Engineer: How does a nanobody grip a small hydrophobic patch bordered by charged side chains? The target is a bacterial DUF2442 domain-containing protein, or possibly one domain of it.

Target sequence: MNPYVKAASALPDHRLLLTFENGDERIFDVTPYLERGVFVRLKNPSLFKLVKVVAGSVEWPGEIDLSYDTLYLGSQAAQHPHAA

Starting nanobody: QVQLVESGGGSVQAGGSLRLSCAASGVTSKNVIMGWFRQAPGKQREFVAAILERIGFTYYADSVKGRFTITRDNAKNTMYLQMDSLKPEDTAVYYCNAHLLRPQHRNYDYWGQGTQVTVSS

The predicted pose of the binder on its target:
């Protein structure tokens, strides 16, 4: 089972810095979604920055959301726990 | 207080290179994204490149990927943007940005004054 999102921050150029409940920090690129349905609205940086964590996933105003599974599987490790 | 001072702008022929510098002072948190934005006349400001200070993760706008490189010199508290294979479309005022991530507050942006880059054909 993939971890739930604990915290999310909007970064420049439609990236999210995500902290998961297992302690992982990961970077998710929302850009591939920006041509799909309601996600088109997130091209507006003022809307994108309003991301919040709801029930372990993320949401934006206007019923735009991404599940914790999507976020975990599609993100890159931001902090490398086994690197010294 | 945070201060960002850009340098290195100028004029260059297409295909040429420039290196921009951003000297940062007053940034006391590693929970910050340092970056570059640019604005051409009559256009909105657009993202160019960023580095997450805490971990050194870098990323770029698609339009500059493979041509521009963002780097950081920790000893000098200076961020660089190496711009190679410049095109007339890269002509803009380039701004250094510090985007502070704040757990208990809204995120906050600091901006430099900008430096002009002009690429002639």

Analyst: These binders have not been made or tested, so every structure and binding effect is a prediction. Numbering is sequential along each chain, not by an antibody scheme.

Initially, binder I33, L52 and L101 surround target L11, while binder I33, F37, F47 and Y59 meet target P12. In CDR2, R54 forms a salt bridge with target E25, and I55 and F57 reach a target loop around A78.

Engineer: Does L52W+Y59D favour or disfavour binding?

Analyst: It is predicted to disfavour binding strongly. Binder L52 rests on target L11, and binder Y59 lies against target P12 and R15 while hydrogen-bonding to the P12 backbone. The variant has no reliable placement. Tryptophan may crowd the patch, and aspartate lacks tyrosine's broad ring, but their effects cannot be separated.

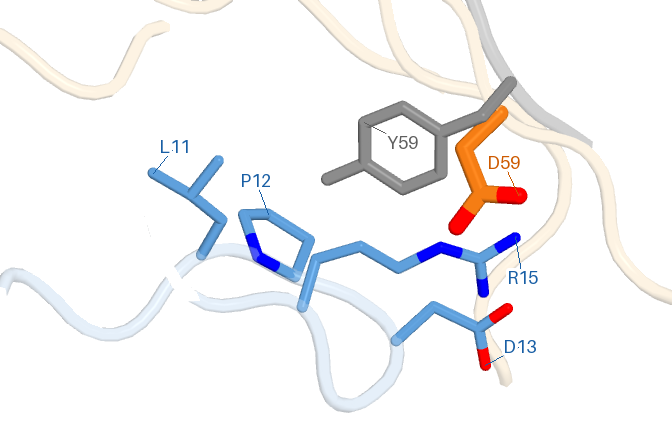
Y59D is overlaid on the earlier pose, with the old side chain gray, the new one orange, and target L11, P12, D13 and R15 blue. Only one of the repeated predictions is pictured each time, with dashes for its possible hydrogen bonds; the text follows the consensus of the predictions, so the two can differ.

Engineer: Is I55T+L101V worth making?

Analyst: Probably not; binding is predicted to fall steeply. Binder I55 contacts target A78 and Q79, and L101 in CDR3 covers target L11. The new contacts are uncertain, but polar threonine and shorter valine could weaken nonpolar packing in two places at once.

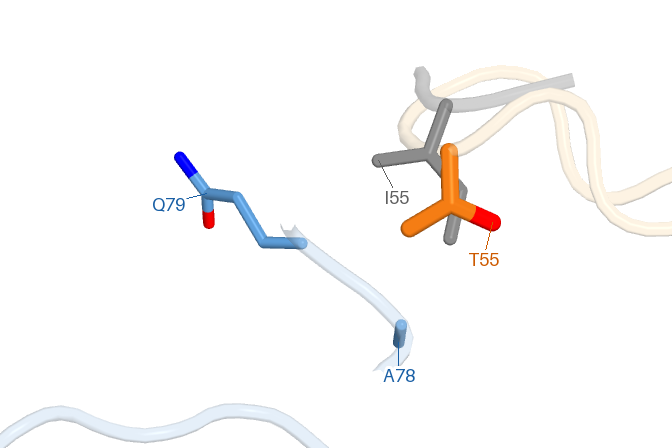
I55T is overlaid on the earlier pose beside target A78 and Q79.

Engineer: Would I33V+L52R+R106L compromise the binder's hold?

Analyst: Yes, severely, by prediction, leaving no dependable pose. Valine shortens I33, the CDR1 residue touching target L11 and P12, while arginine brings charge toward L11. Burying that charge may be costly. Binder R106, in CDR3, has no lasting contact to lose.

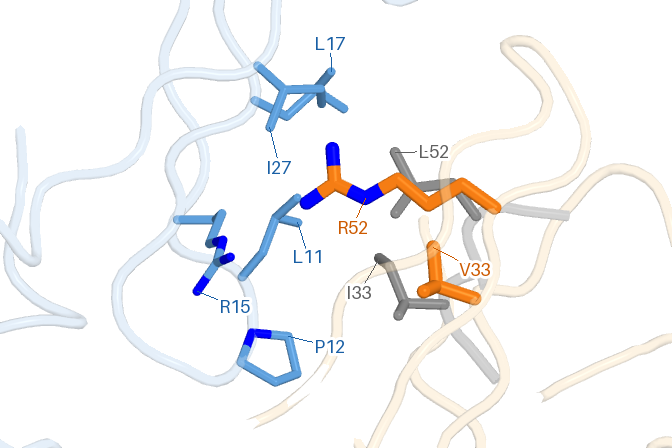
L52R+I33V is overlaid on the earlier pose near target L11, P12 and L17.

Engineer: Does binding get better or worse with I33M+R54T+R106Y?

Analyst: Much worse, the prediction says, and the variant's position is unresolved. Threonine cannot reproduce binder R54's salt bridge to target E25, and flexible methionine may fit target L11 and P12 less snugly than isoleucine. Neither explanation is isolated from R106Y.

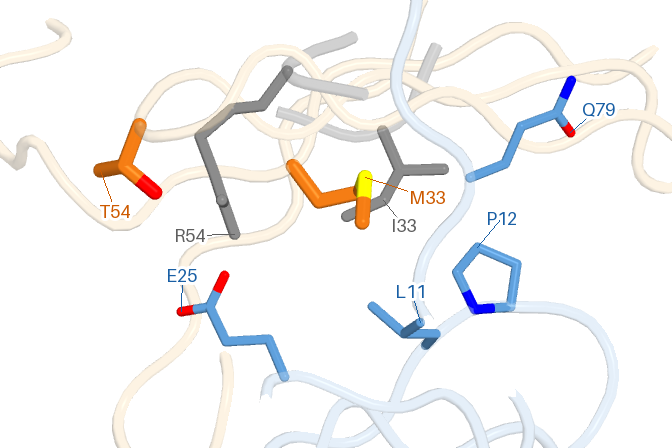
I33M+R54T is shown with target L11, P12, E25 and Q79.

Engineer: If we swap in L52K+F57A+N107V, does the binder hold on any differently?

Analyst: Yes, it is expected to lose much of its hold, with no clear bound arrangement. Lysine puts charge beside target L11, and alanine removes the ring lying against target I27 and Q76. Both seem likelier causes than replacing binder N107, which only grazes target A10.

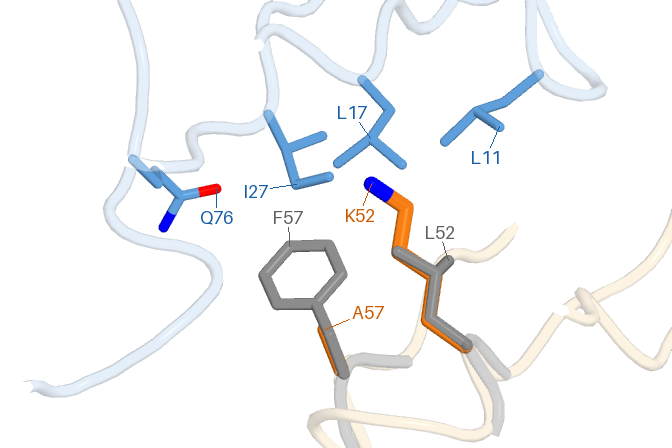
L52K+F57A is overlaid on the earlier pose near target L11, L17, I27 and Q76.

Engineer: Does V32I+R102V favour or disfavour binding?

Analyst: It is predicted to favour binding, and this variant becomes the working design. Neither position, in CDR1 and CDR3 respectively, touches the target steadily before or after, and binder F37 loses its contact with target P12. The contacts do not explain the gain.

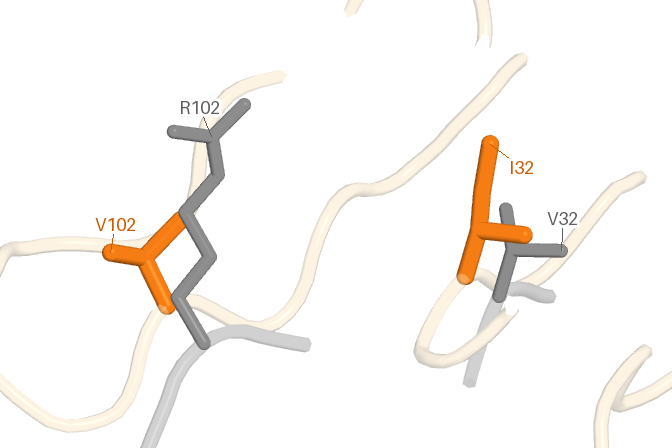
V32I+R102V is shown with no target residue close enough to draw.

Engineer: Is L52A+I55Y worth adding to that?

Analyst: Probably not; a large drop in binding is predicted. In the working design, L52 spans target L11 and L17, and I55 meets target A78. The variant cannot be placed reliably, but alanine could leave a gap over the leucines, while tyrosine may be too bulky beside the loop.

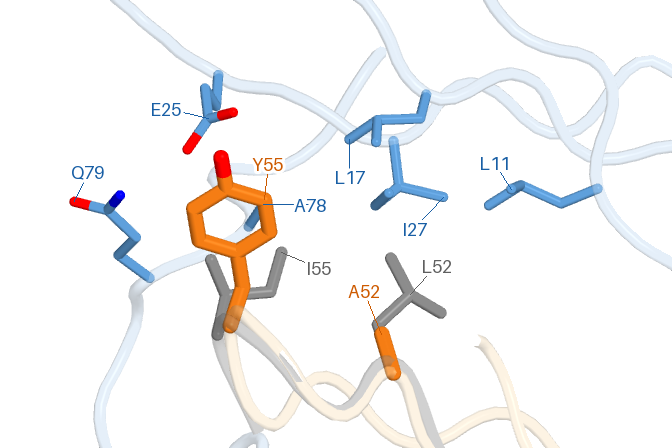
I55Y+L52A is overlaid on the earlier pose near target L11, L17, A78 and Q79.

Engineer: Would F57Y+L101A+R106P compromise the hold?

Analyst: Unlikely; the computed hold stays about the same, so the edits are not kept. Binder Y57 retains packing against target I27 and A78 and hydrogen-bonds to Q76. Binder A101 only brushes target S9, A10 and L11, where leucine packs against S9 and L11, and binder P106 makes no steady contact.

Elsewhere, binder H99 gains a hydrogen bond to the target A10 backbone, and binder K65 no longer sits near the like charge of target R15. Gains and losses may cancel.

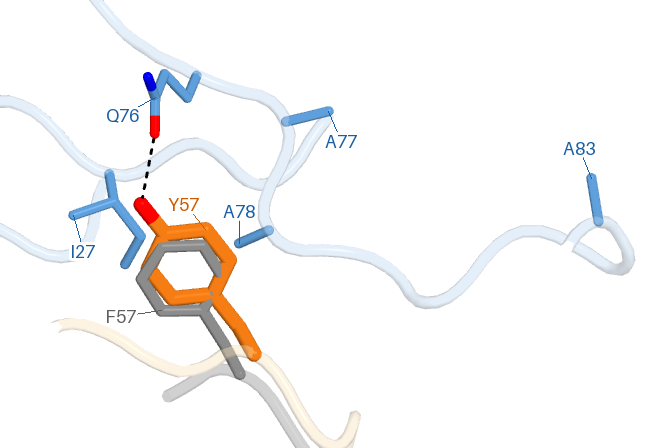
F57Y is shown with target I27, Q76 and A78.

Engineer: Is binding better or worse with E53I+F57Y+H99V?

Analyst: Better, by prediction, making this the working design. Binder Y57 keeps target I27 and A78 but trades Q76 for A83. Binder position 53 has no steady contact either way, and V99 in CDR3 touches target P12 more lightly than histidine does. Binder F37 regains P12, and binder K65 again parts from target R15. Better packing and less repulsion may contribute, but no single edit earns the credit.

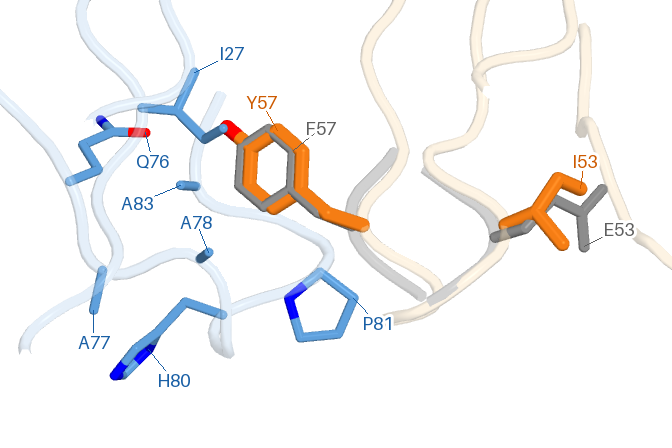
F57Y+E53I is shown with target I27, Q76, A78 and A83.

Engineer: Does swapping in L52N+Y59I+N97R change the hold?

Analyst: Yes, the modelled hold weakens greatly, and no trustworthy pose emerges. Asparagine is a polar partner for target L11 and L17, and isoleucine cannot supply tyrosine's hydrogen bond to the target P12 backbone. Binder N97 only skims P12, so a long, charged arginine might crowd it.

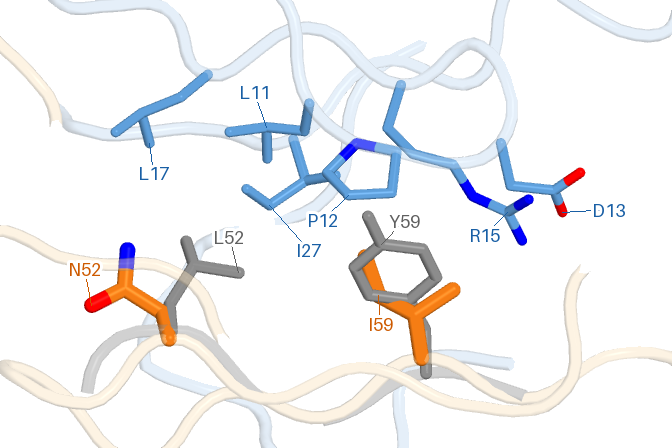
Y59I+L52N is overlaid on the earlier pose near target L11, P12, R15 and L17.

Engineer: Does I33P+L52Q+Y57H favour or disfavour binding?

Analyst: It heavily disfavours predicted binding, leaving the new contacts unknown. Proline may distort CDR1 beside target L11 and P12, and glutamine brings an amide to target L11 and L17. Histidine offers target I27, A78 and A83 a smaller, more polar ring.

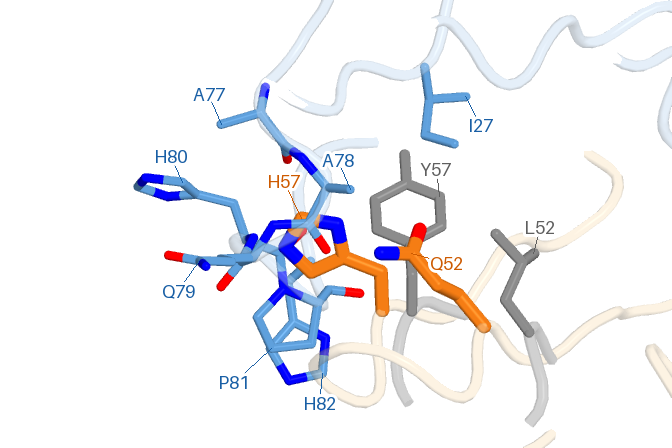
Y57H+L52Q is overlaid on the earlier pose near target I27, A78 and Q79.

Engineer: What about L52Y+Y57F+V99G? Worth it?

Analyst: Probably not; binding is predicted to fall. Binder Y52 keeps target L17 but loses L11, and binder F57 keeps target I27 and A78 but loses A83. Glycine gives up the light touch on target P12, and binder L101 loses target S9. Thinner coverage of the strand around L11 is a plausible cause.

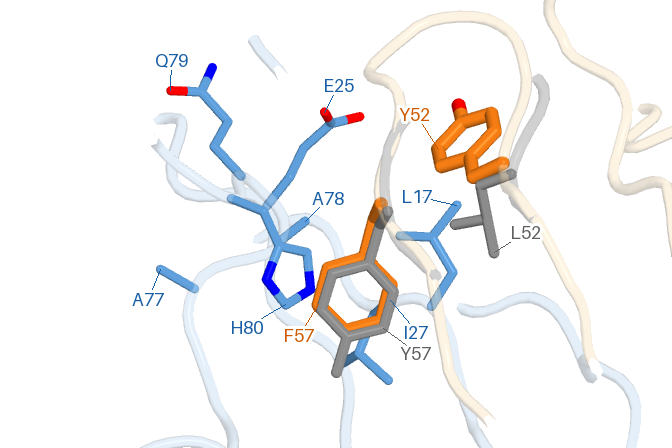
Y57F+L52Y is shown with target L17, I27 and A78.

Engineer: Would I33A+R106P+Y108E compromise the hold?

Analyst: Unlikely; the hold is predicted to tighten, and this becomes the working design. Binder A33 only grazes target L11 and P12, where isoleucine packs, but binder A50 now settles against P12. The smaller side chain may let the surfaces seat differently. Binder positions 106 and 108 lack steady contacts before and after, though they could act through the shape of CDR3.

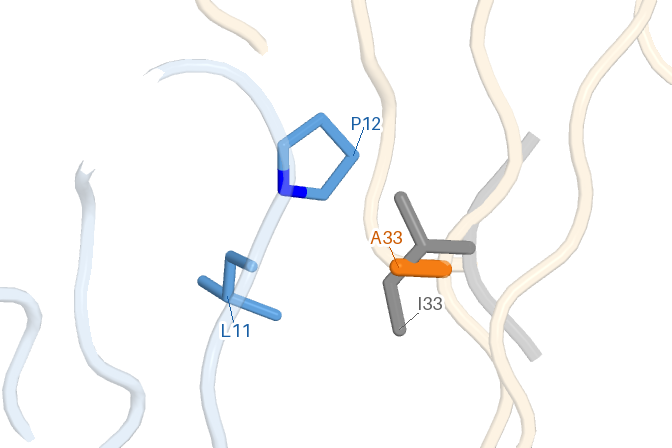
I33A is shown with target L11 and P12.

Engineer: Does binding get better or worse with R54F+I55V+L101P?

Analyst: Far worse is the prediction. Binder F54 loses the salt bridge to target E25 and finds no steady replacement. Binder V55 keeps target Q79 but loses A78, and binder P101 meets target S9 instead of L11. The lost charge pair and reduced nonpolar packing could both matter.

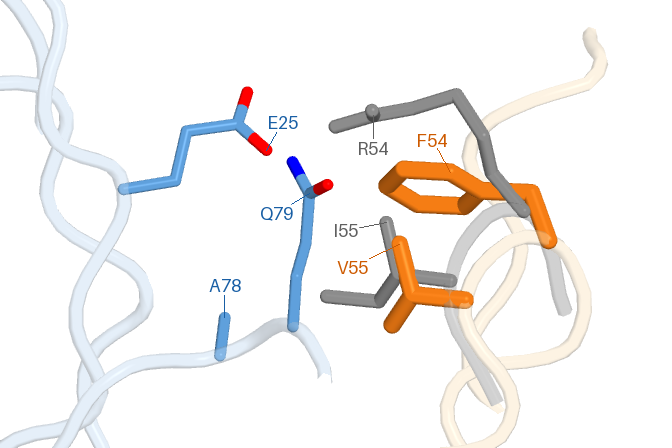
I55V+R54F is shown with target E25, A78 and Q79.

Engineer: With Y57R+L101Y+V102L, does the binder hold on any differently?

Analyst: Yes, its computed hold drops sharply, and its placement becomes uncertain. In the working design, Y57 lies on target I27 and A78 and hydrogen-bonds to Q76, a combination arginine may match poorly. Tyrosine could be too large where binder L101 meets target L11. Binder V102 has no steady partner.

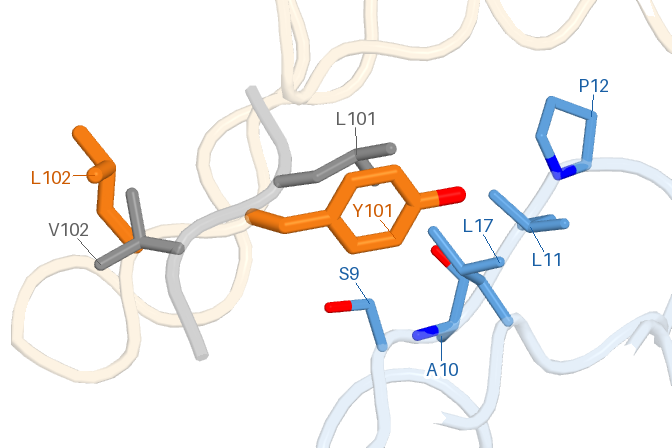
L101Y+V102L is overlaid on the earlier pose near target S9, A10 and L11.

Engineer: Does Y59D+P106V+N107G favour or disfavour binding?

Analyst: It is expected to disfavour binding greatly, with no settled pose. Aspartate removes the ring against target P12 and R15, and its opposite charge to R15 apparently does not compensate. The working design's N107 hydrogen-bonds to the target A10 backbone, so replacing it and the adjacent proline may also loosen CDR3.

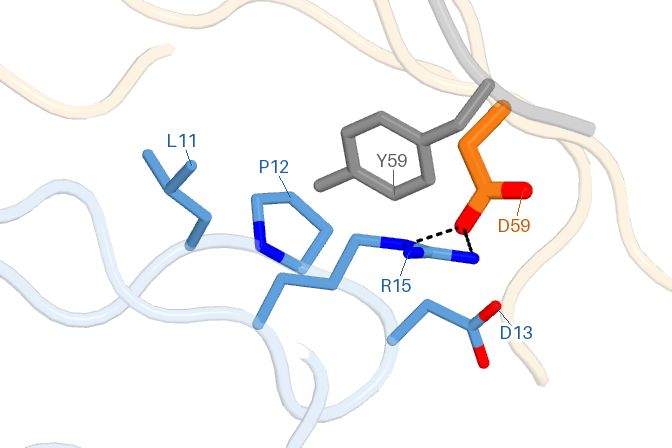
Y59D is shown with target L11, P12, D13 and R15.

Engineer: Is L52F+Y57R+Y59R worthwhile?

Analyst: Probably not; a major loss of binding is predicted, without a credible pose. Both binder tyrosines combine packing with a hydrogen bond, and arginine at 59 could also repel target R15. Phenylalanine stays hydrophobic but may fit target L11 and L17 less well than branched leucine.

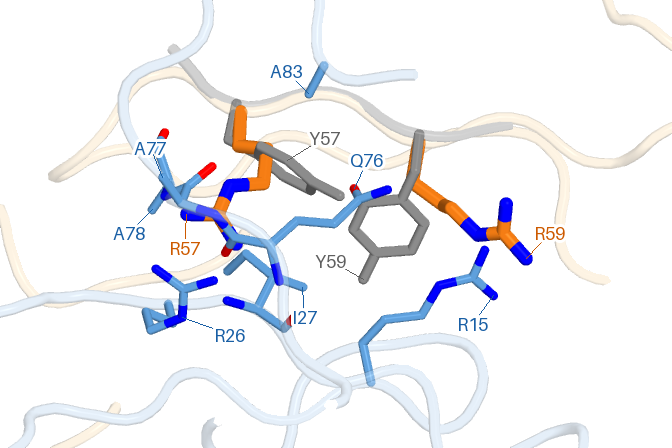
Y57R+Y59R is overlaid on the earlier pose near target R15, I27, Q76 and A78.

Engineer: Which design comes out best overall?

Analyst: The one carrying V32I+I33A+E53I+F57Y+H99V+R102V+R106P+Y108E. It is predicted to bind far better than the start, with a confidently modelled interface.

Its sequence: QVQLVESGGGSVQAGGSLRLSCAASGVTSKNIAMGWFRQAPGKQREFVAAILIRIGYTYYADSVKGRFTITRDNAKNTMYLQMDSLKPEDTAVYYCNAVLLVPQHPNEDYWGQGTQVTVSS

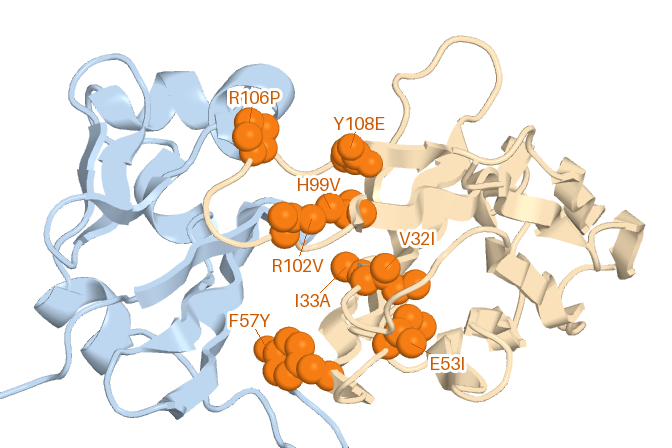
The whole final complex shows the target in pale blue and the binder in pale orange, with side chains that differ from the start as orange spheres.

Engineer: So what does this target want from a binder?

Analyst: The predictions favour fitted nonpolar cover over its central strand: binder L52 on target L11 and L17, binder L101 on L11, and binder F37, F47, A50 and V99 around target P12. Alanine suffices at binder position 33.

Around that patch, they favour rings that also hydrogen-bond, with binder Y59 at target P12 and R15, and binder Y57 at target I27, A78 and Q76. Binder R54 supplies positive charge for target E25, binder I55 gives aliphatic packing against target A78 and Q79, and binder N107 offers a polar partner to the target A10 backbone.

They disfavour variants that make binder position 52 charged, polar, tiny or aromatic, replace R54, I55 or Y59, or put alanine, histidine or arginine at 57. Because every variant combines edits, these preferences at individual positions remain inferences.